# Shaping a nanobody against a DUF493 domain protein

Target, a DUF493 domain-containing protein from Gammaproteobacteria: MHLNEELWEFPCEFPLKVMGPSEAPLQTIFGAIINKYLPEFDPSTLGIKKSRTGKHQSVTATLWVTDKKQVLGLYEDLAAHQENSSDISLVL

Starting nanobody: DVQLQESGGGLVQAGGSLRLSCAASGSIDSFIMLGWWRQAPGKEREFVARILFSGRTLLADSVKGRFTISIDSAENTLALQMNRLKPEDTAVYYCFAINKREYWGQGTQVTVSS

Predicted structure:
Amino acid sequence: MHLNEELWEFPCEFPLKVMGPSEAPLQTIFGAIINKYLPEFDPSTLGIKKSRTGKHQSVTATLWVTDKKQVLGLYEDLAAHQENSSDISLVL
Amino acid sequence: DVQLQESGGGLVQAGGSLRLSCAASGSIDSFIMLGWWRQAPGKEREFVARILFSGRTLLADSVKGRFTISIDSAENTLALQMNRLKPEDTAVYYCFAINKREYWGQGTQVTVSS
Repeated sequence: MHLNEELWEFPCEFPLKVMGPSEAPLQTIFGAIINKYLPEFDPSTLGIKKSRTGKHQSVTATLWVTDKKQVLGLYEDLAAHQENSSDISLVL
Repeated sequence: DVQLQESGGGLVQAGGSLRLSCAASGSIDSFIMLGWWRQAPGKEREFVARILFSGRTLLADSVKGRFTISIDSAENTLALQMNRLKPEDTAVYYCFAINKREYWGQGTQVTVSS
């Protein structure tokens, strides 16, 4: 599959969420991946929520992206981490 | 906006096969990621498989080697080929797709009898 960039208007606000076990360093992982593409992003602004039992967490970012390479890179790097560890259970 | 519709569900004997399809009202090439989740009665929704814009796939451990996810660009559909089905695969299967928003289908029932 190839992303048709003509259907995307940049710059835009882009919401992104990752989920995983509460013990995973998810804020650090997600923040580092974001900073690779958006160096001025402040990881302390990430919204962290825990599940009712405390076993799972979600980390949410609302990003200002300026081209498709940023979005594609974010999803590729998150997917690679997800496939190689138990830190990320879901990317949304 | 975008609408997703699943098809291909039904009743099948254990060991059998089914192919689910998800039709998108917009171009399927507009999505960064597409995939399948399922929900069995009395259980939480469970990840099954996803495919990225690059063709990169991930399947849940419980379905690895039995299920295959693919995109048919000519038909504008996402597919899930389910082989060697087990009774524990019985669930409602939901298609999802992501661009700047997440979209979900209404689900299709798969029932695997022993």

The site on the target comprised an N-terminal loop (Met1 to Glu9), strands around Phe14 and Leu92, and a helical face from Val71 to Glu83. Numbering runs sequentially along each chain, without an antibody scheme. Every structure and outcome here was computed, and none was measured. Each trial mutated the best nanobody so far, called the parent sequence.

## 1. D29F/I98R

Versus the starting design, D29F/I98R was predicted to be a far stronger binder. In CDR1, Phe29 kept the backbone hydrogen bond to target Asn4 and added contact with target Met1. In CDR3, Ile98 had rested against target Leu92; Arg98 instead lay against target Phe14 and hydrogen-bonded to Tyr75 and the backbone of Pro15 and Leu92. Arginine's long stem and polar tip plausibly suited this mixed surface, although neither mutation was tested alone. Both entered the parent sequence.

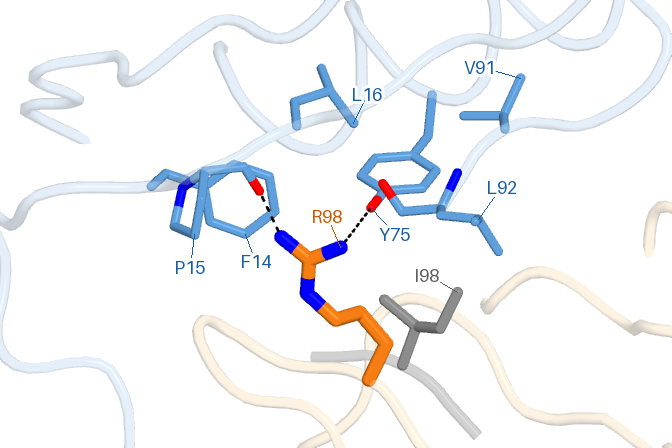
I98R near target Phe14, Pro15, Tyr75 and Leu92, with the old side chain gray, the new one orange and target residues blue. In every panel, a dashed line is a polar contact in that particular model; a bond that most other predictions lack is treated as absent in the text.

## 2. F29T

The predicted effect of F29T on binding was roughly neutral. Thr29 lost the contact with target Met1 but retained the backbone bond to Asn4, suggesting that the ring contributed little. The parent sequence kept Phe29.

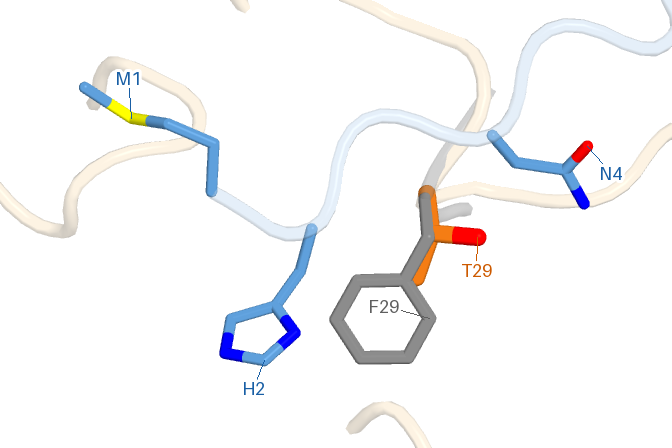
F29T beside target Met1, His2 and Asn4.

## 3. R98P/K100F

R98P/K100F greatly lowered predicted affinity. Pro98 touched target Leu92 and bonded to Tyr75 through its backbone, but lost arginine's contact with Phe14 and its bonds to the target backbone. Phe100 retained lysine's contacts with target Cys12 and Phe14 and added Trp8. That extra packing apparently could not replace the polar bonds, and the pair was dropped.

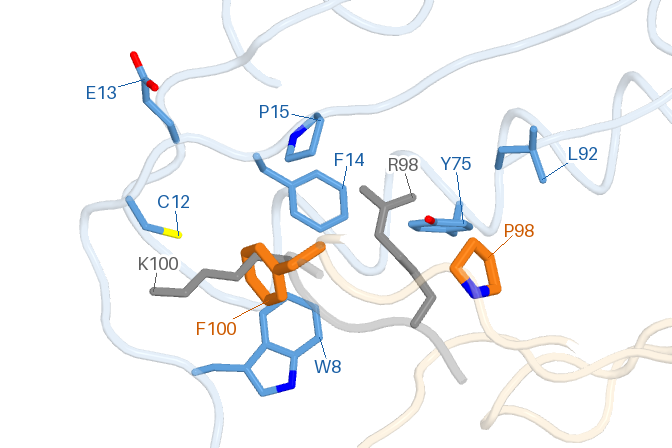
R98P/K100F among target Trp8, Cys12, Phe14, Pro15, Tyr75 and Leu92.

## 4. R50T/L52F

The CDR2 variant R50T/L52F was expected to be much less able to bind. The short Thr50 lost arginine's hydrogen bond to target Gln82, while Phe52 extended leucine's contact with target Tyr75 to Ala79. Either the lost bond or the added bulk could have been responsible. Neither mutation was kept.

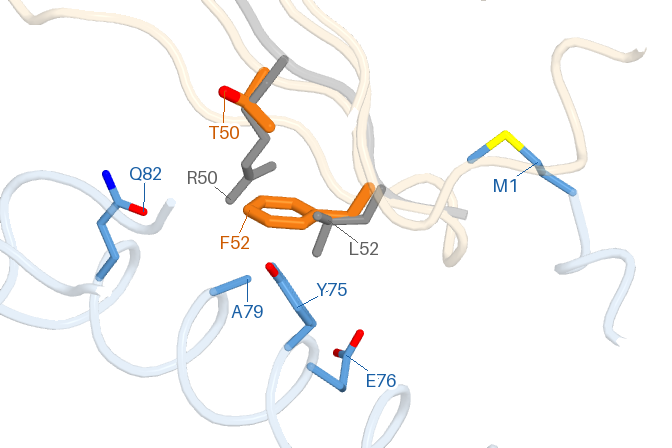
R50T/L52F facing target Tyr75, Ala79 and Gln82.

## 5. I32D/R98F

With I32D/R98F, the nanobody became a far weaker predicted binder, with no reliable pose. Ile32 of CDR1 had nestled among target Trp8, Val71, Leu72 and Tyr75, a hydrophobic patch probably unsuited to aspartate. Phenylalanine also lacks the hydrogen-bond donors of Arg98. The parent sequence stood.

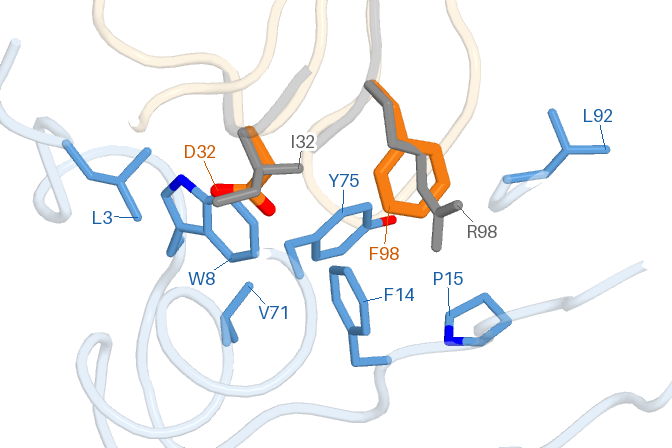
I32D/R98F laid onto the parent pose, near target Trp8, Phe14, Val71 and Tyr75.

## 6. S54M/R98L

S54M/R98L was a strongly affinity-reducing change in the model, and the complex was left uncertain. Ser54 of CDR2 had hydrogen-bonded to target Glu76. Both replacements put nonpolar side chains where polar ones had found partners, a likely cost. Both were discarded.

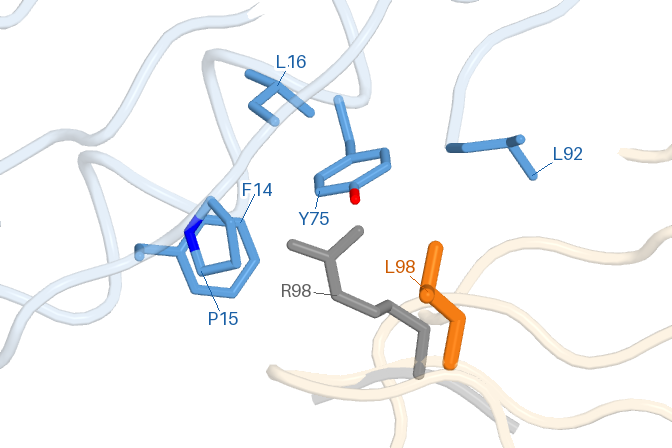
R98L near target Phe14, Pro15, Tyr75 and Leu92.

## 7. S27D/L58A

Versus the parent sequence, S27D/L58A was predicted to be the weaker binder. In CDR1, Asp27 turned serine's glancing contact with target Asn4 into a hydrogen bond, while in CDR2, Ala58 lost leucine's light touch on target Gln82. These small changes did not explain the decline. The pair was dropped.

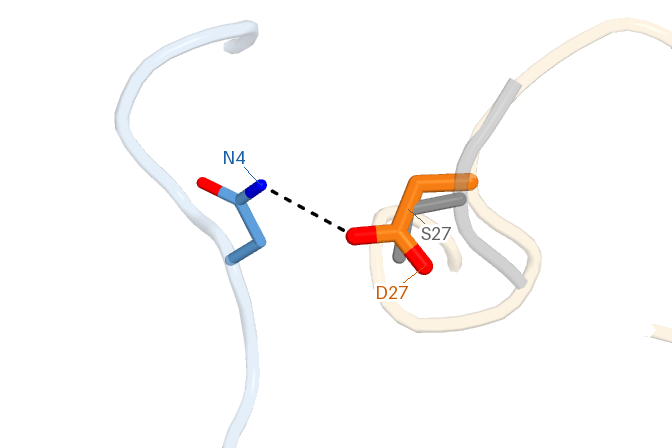
S27D beside target Asn4.

## 8. F31I/R98Y

The predicted effect of F31I/R98Y was a large reduction in binding, and no dependable pose emerged. Phe31 of CDR1 had only brushed target Leu3, so suspicion fell more on position 98, where a rigid tyrosine was unlikely to reproduce arginine's bonds to the target backbone. Neither mutation was retained.

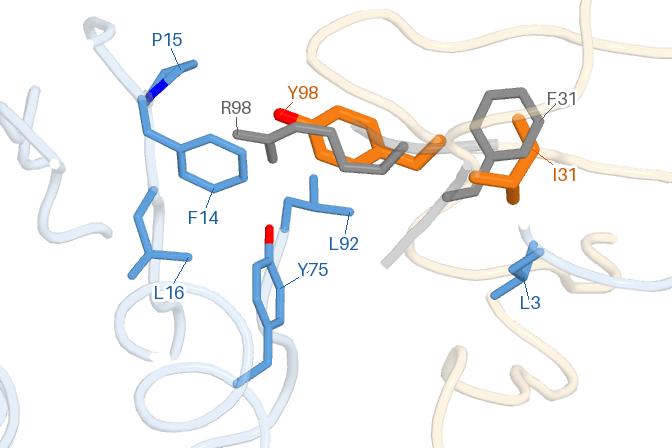
F31I/R98Y near target Leu3, Phe14, Pro15, Tyr75 and Leu92.

## 9. I32R/R98G

Under I32R/R98G, computed affinity fell steeply and the nanobody had no credible placement. Arg32 would bring charge into the target's hydrophobic patch around Trp8 and Val71, while Gly98 removed the side chain that had reached target Phe14 and Pro15. Either could have sufficed, and both were rejected.

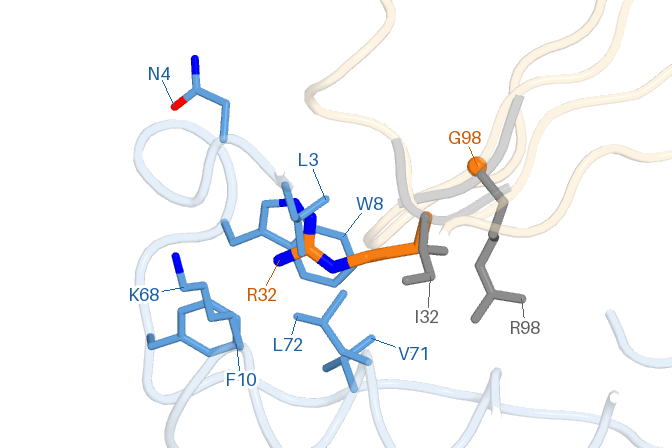
I32R/R98G laid onto the parent pose, with target Trp8, Lys68, Val71 and Leu72.

## 10. R98Q/K100F

R98Q/K100F was expected to leave the nanobody far less able to bind. Gln98 only grazed target Phe14, Pro15 and Tyr75, and Phe100 exchanged lysine's contacts with target Cys12 and Phe14 for Trp8 and Glu9. Polarity without arginine's length and charge seemed insufficient, though K100F, shared with trial 3, may also have hurt. The parent sequence was unchanged.

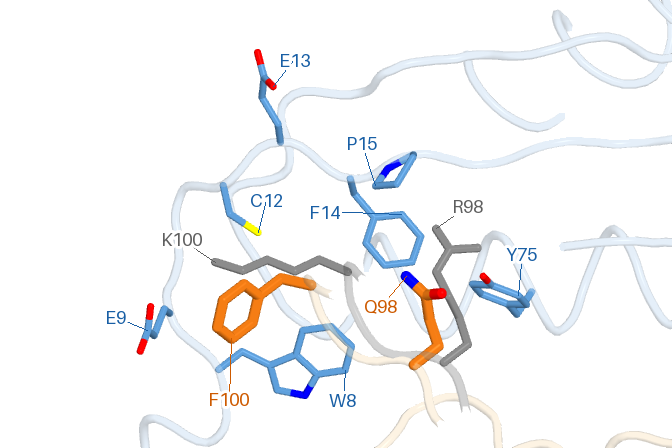
R98Q/K100F among target Trp8, Glu9, Phe14, Pro15 and Tyr75.

## 11. F29Y/R56G

Swapping in F29Y/R56G gave a much weaker predicted binder. Tyr29 still touched target Met1 but lost the backbone bond to Asn4. In CDR2, Gly56 gave up arginine's salt bridges to target Glu76 and Glu83, and neighbouring Ser54 also let go of Glu76. Since position 29 had tolerated threonine, the lost charge pairing was the likelier cause. The pair was discarded.

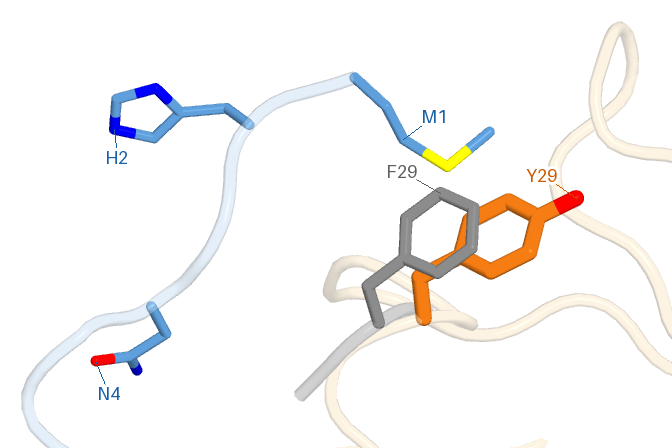
F29Y beside target Met1, His2 and Asn4.

## 12. R56Y

R56Y sharply reduced predicted affinity, leaving no trustworthy pose. This mutation isolated position 56. Tyrosine is large and can hydrogen-bond, but cannot form salt bridges with target Glu76 and Glu83, so positive charge was probably what mattered. Arg56 stayed.

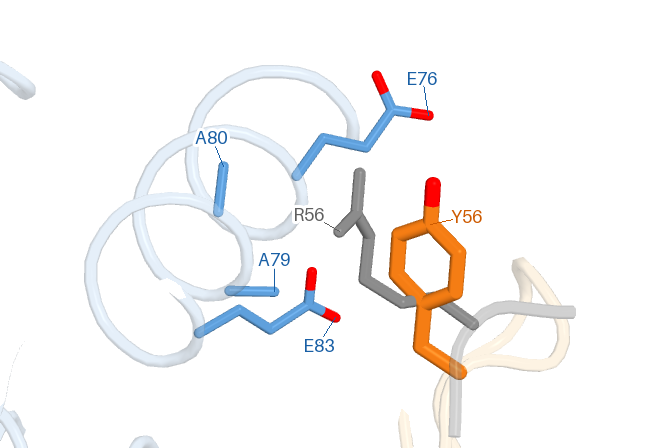
R56Y facing target Glu76, Ala79, Ala80 and Glu83.

## 13. F53I

Versus the parent sequence, F53I was predicted to be the stronger binder. In CDR2, Phe53 had pressed against target Met1 and Leu72, whereas Ile53 only skimmed His2 and Leu72. Binder Ser54 gained contact with target Met1 and binder Arg56 with Ala79, while Arg98 lost its bond to target Tyr75. A smaller side chain may have let the loop settle, but the contacts gave no clear explanation. F53I joined the parent sequence.

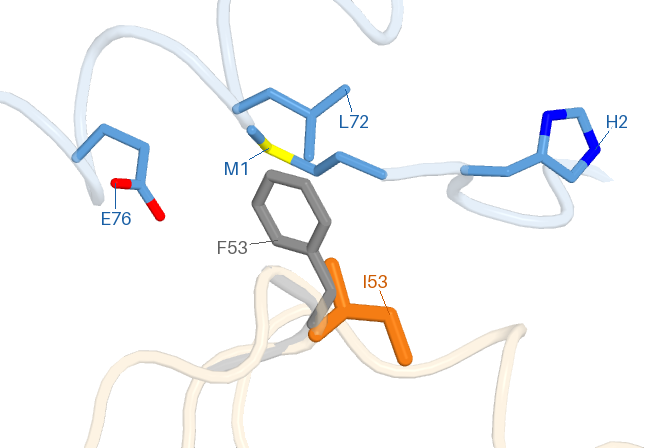
F53I near target Met1, His2, Leu72 and Glu76.

## 14. S30W/N99S

The predicted effect of S30W/N99S on binding was an improvement. In CDR1, Trp30 preserved serine's contact with target Leu7 and backbone bond to Trp8, and spread onto Asn4 and Glu6. In CDR3, Ser99 touched target Leu7 as well as Trp8, which Asn99 had already contacted. A broad ring and a small residue plausibly fitted the target's loop more closely, though their contributions were not separated. Both were carried forward.

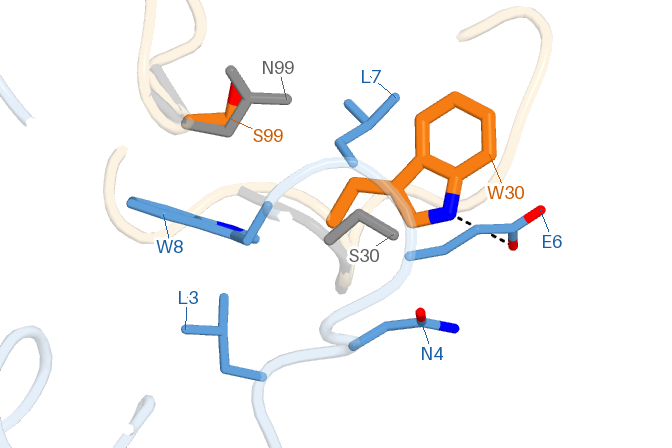
S30W/N99S along target Asn4, Glu6, Leu7 and Trp8.

## 15. S99K

With S99K, computed affinity fell. Lys99 kept serine's contacts with target Leu7 and Trp8 and added a hydrogen bond to the Leu7 backbone, and binder Arg98 regained its bond to target Tyr75. However, binder Val2 and Phe31 both lost contact with Leu7, suggesting that the long lysine disturbed the surrounding packing. Ser99 stayed.

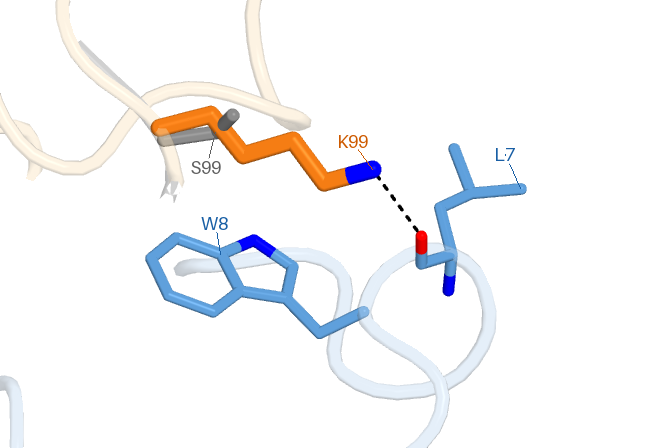
S99K beside target Leu7 and Trp8.

## 16. R56M/R98L

R56M/R98L was expected to leave the nanobody far less able to bind, and its position could not be modelled reliably. These nonpolar side chains could supply neither the salt bridges from Arg56 to target Glu76 and Glu83 nor the bonds from Arg98 to the target backbone, probably explaining the loss. Both were rejected.

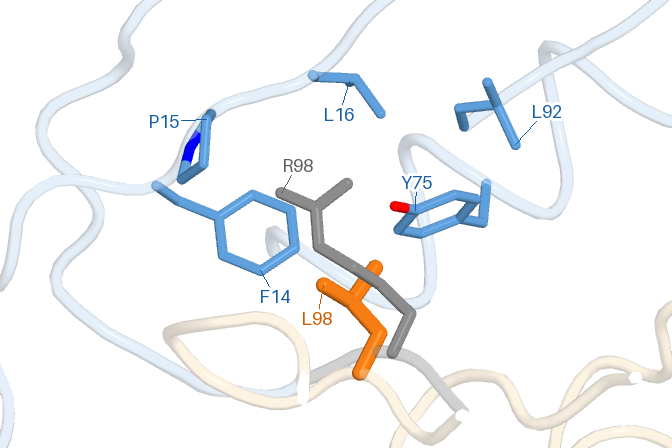
R98L with target Phe14, Pro15, Leu16, Tyr75 and Leu92.

## What this target wants from a binder

The best design came from trial 14. It carried D29F/S30W/F53I/I98R/N99S and was predicted to bind far better than the starting nanobody.

Final sequence: DVQLQESGGGLVQAGGSLRLSCAASGSIFWFIMLGWWRQAPGKEREFVARILISGRTLLADSVKGRFTISIDSAENTLALQMNRLKPEDTAVYYCFARSKREYWGQGTQVTVSS

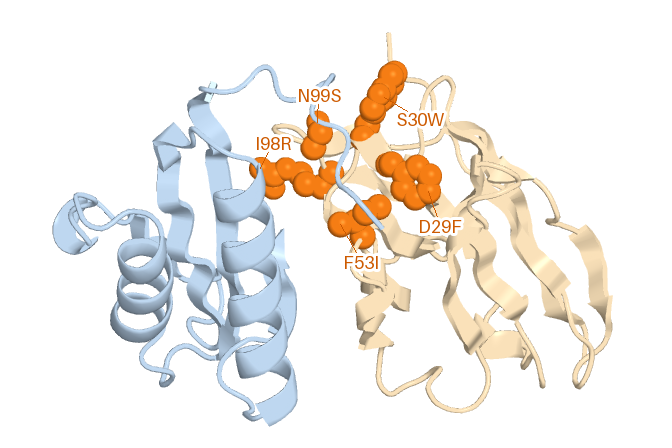
The final complex, with the target pale blue, the binder pale orange and side chains that differ from the start as orange spheres.

The predictions favored arginine at binder position 56, pairing with target Glu76 and Glu83, and at 98, lying on target Phe14 and bonding to the backbone of Pro15 and Leu92. Every variant replacing either fared far worse, though position 98 was never changed alone.

Along the target's N-terminal loop, they favored Trp30 together with a small Ser99, while position 29 accepted phenylalanine or threonine. Against the helix, they favored isoleucine over phenylalanine at 53. With less certainty, they supported keeping hydrophobic Ile32 against target Trp8 and Val71, Arg50 and Ser54 as partners for target Gln82 and Glu76, and Lys100 beside target Cys12.

The predictions argued against uncharged residues at 56 or 98, lysine at 99 and, tentatively, charge at 32. An added hydrogen bond or a larger contact did not by itself guarantee better predicted binding.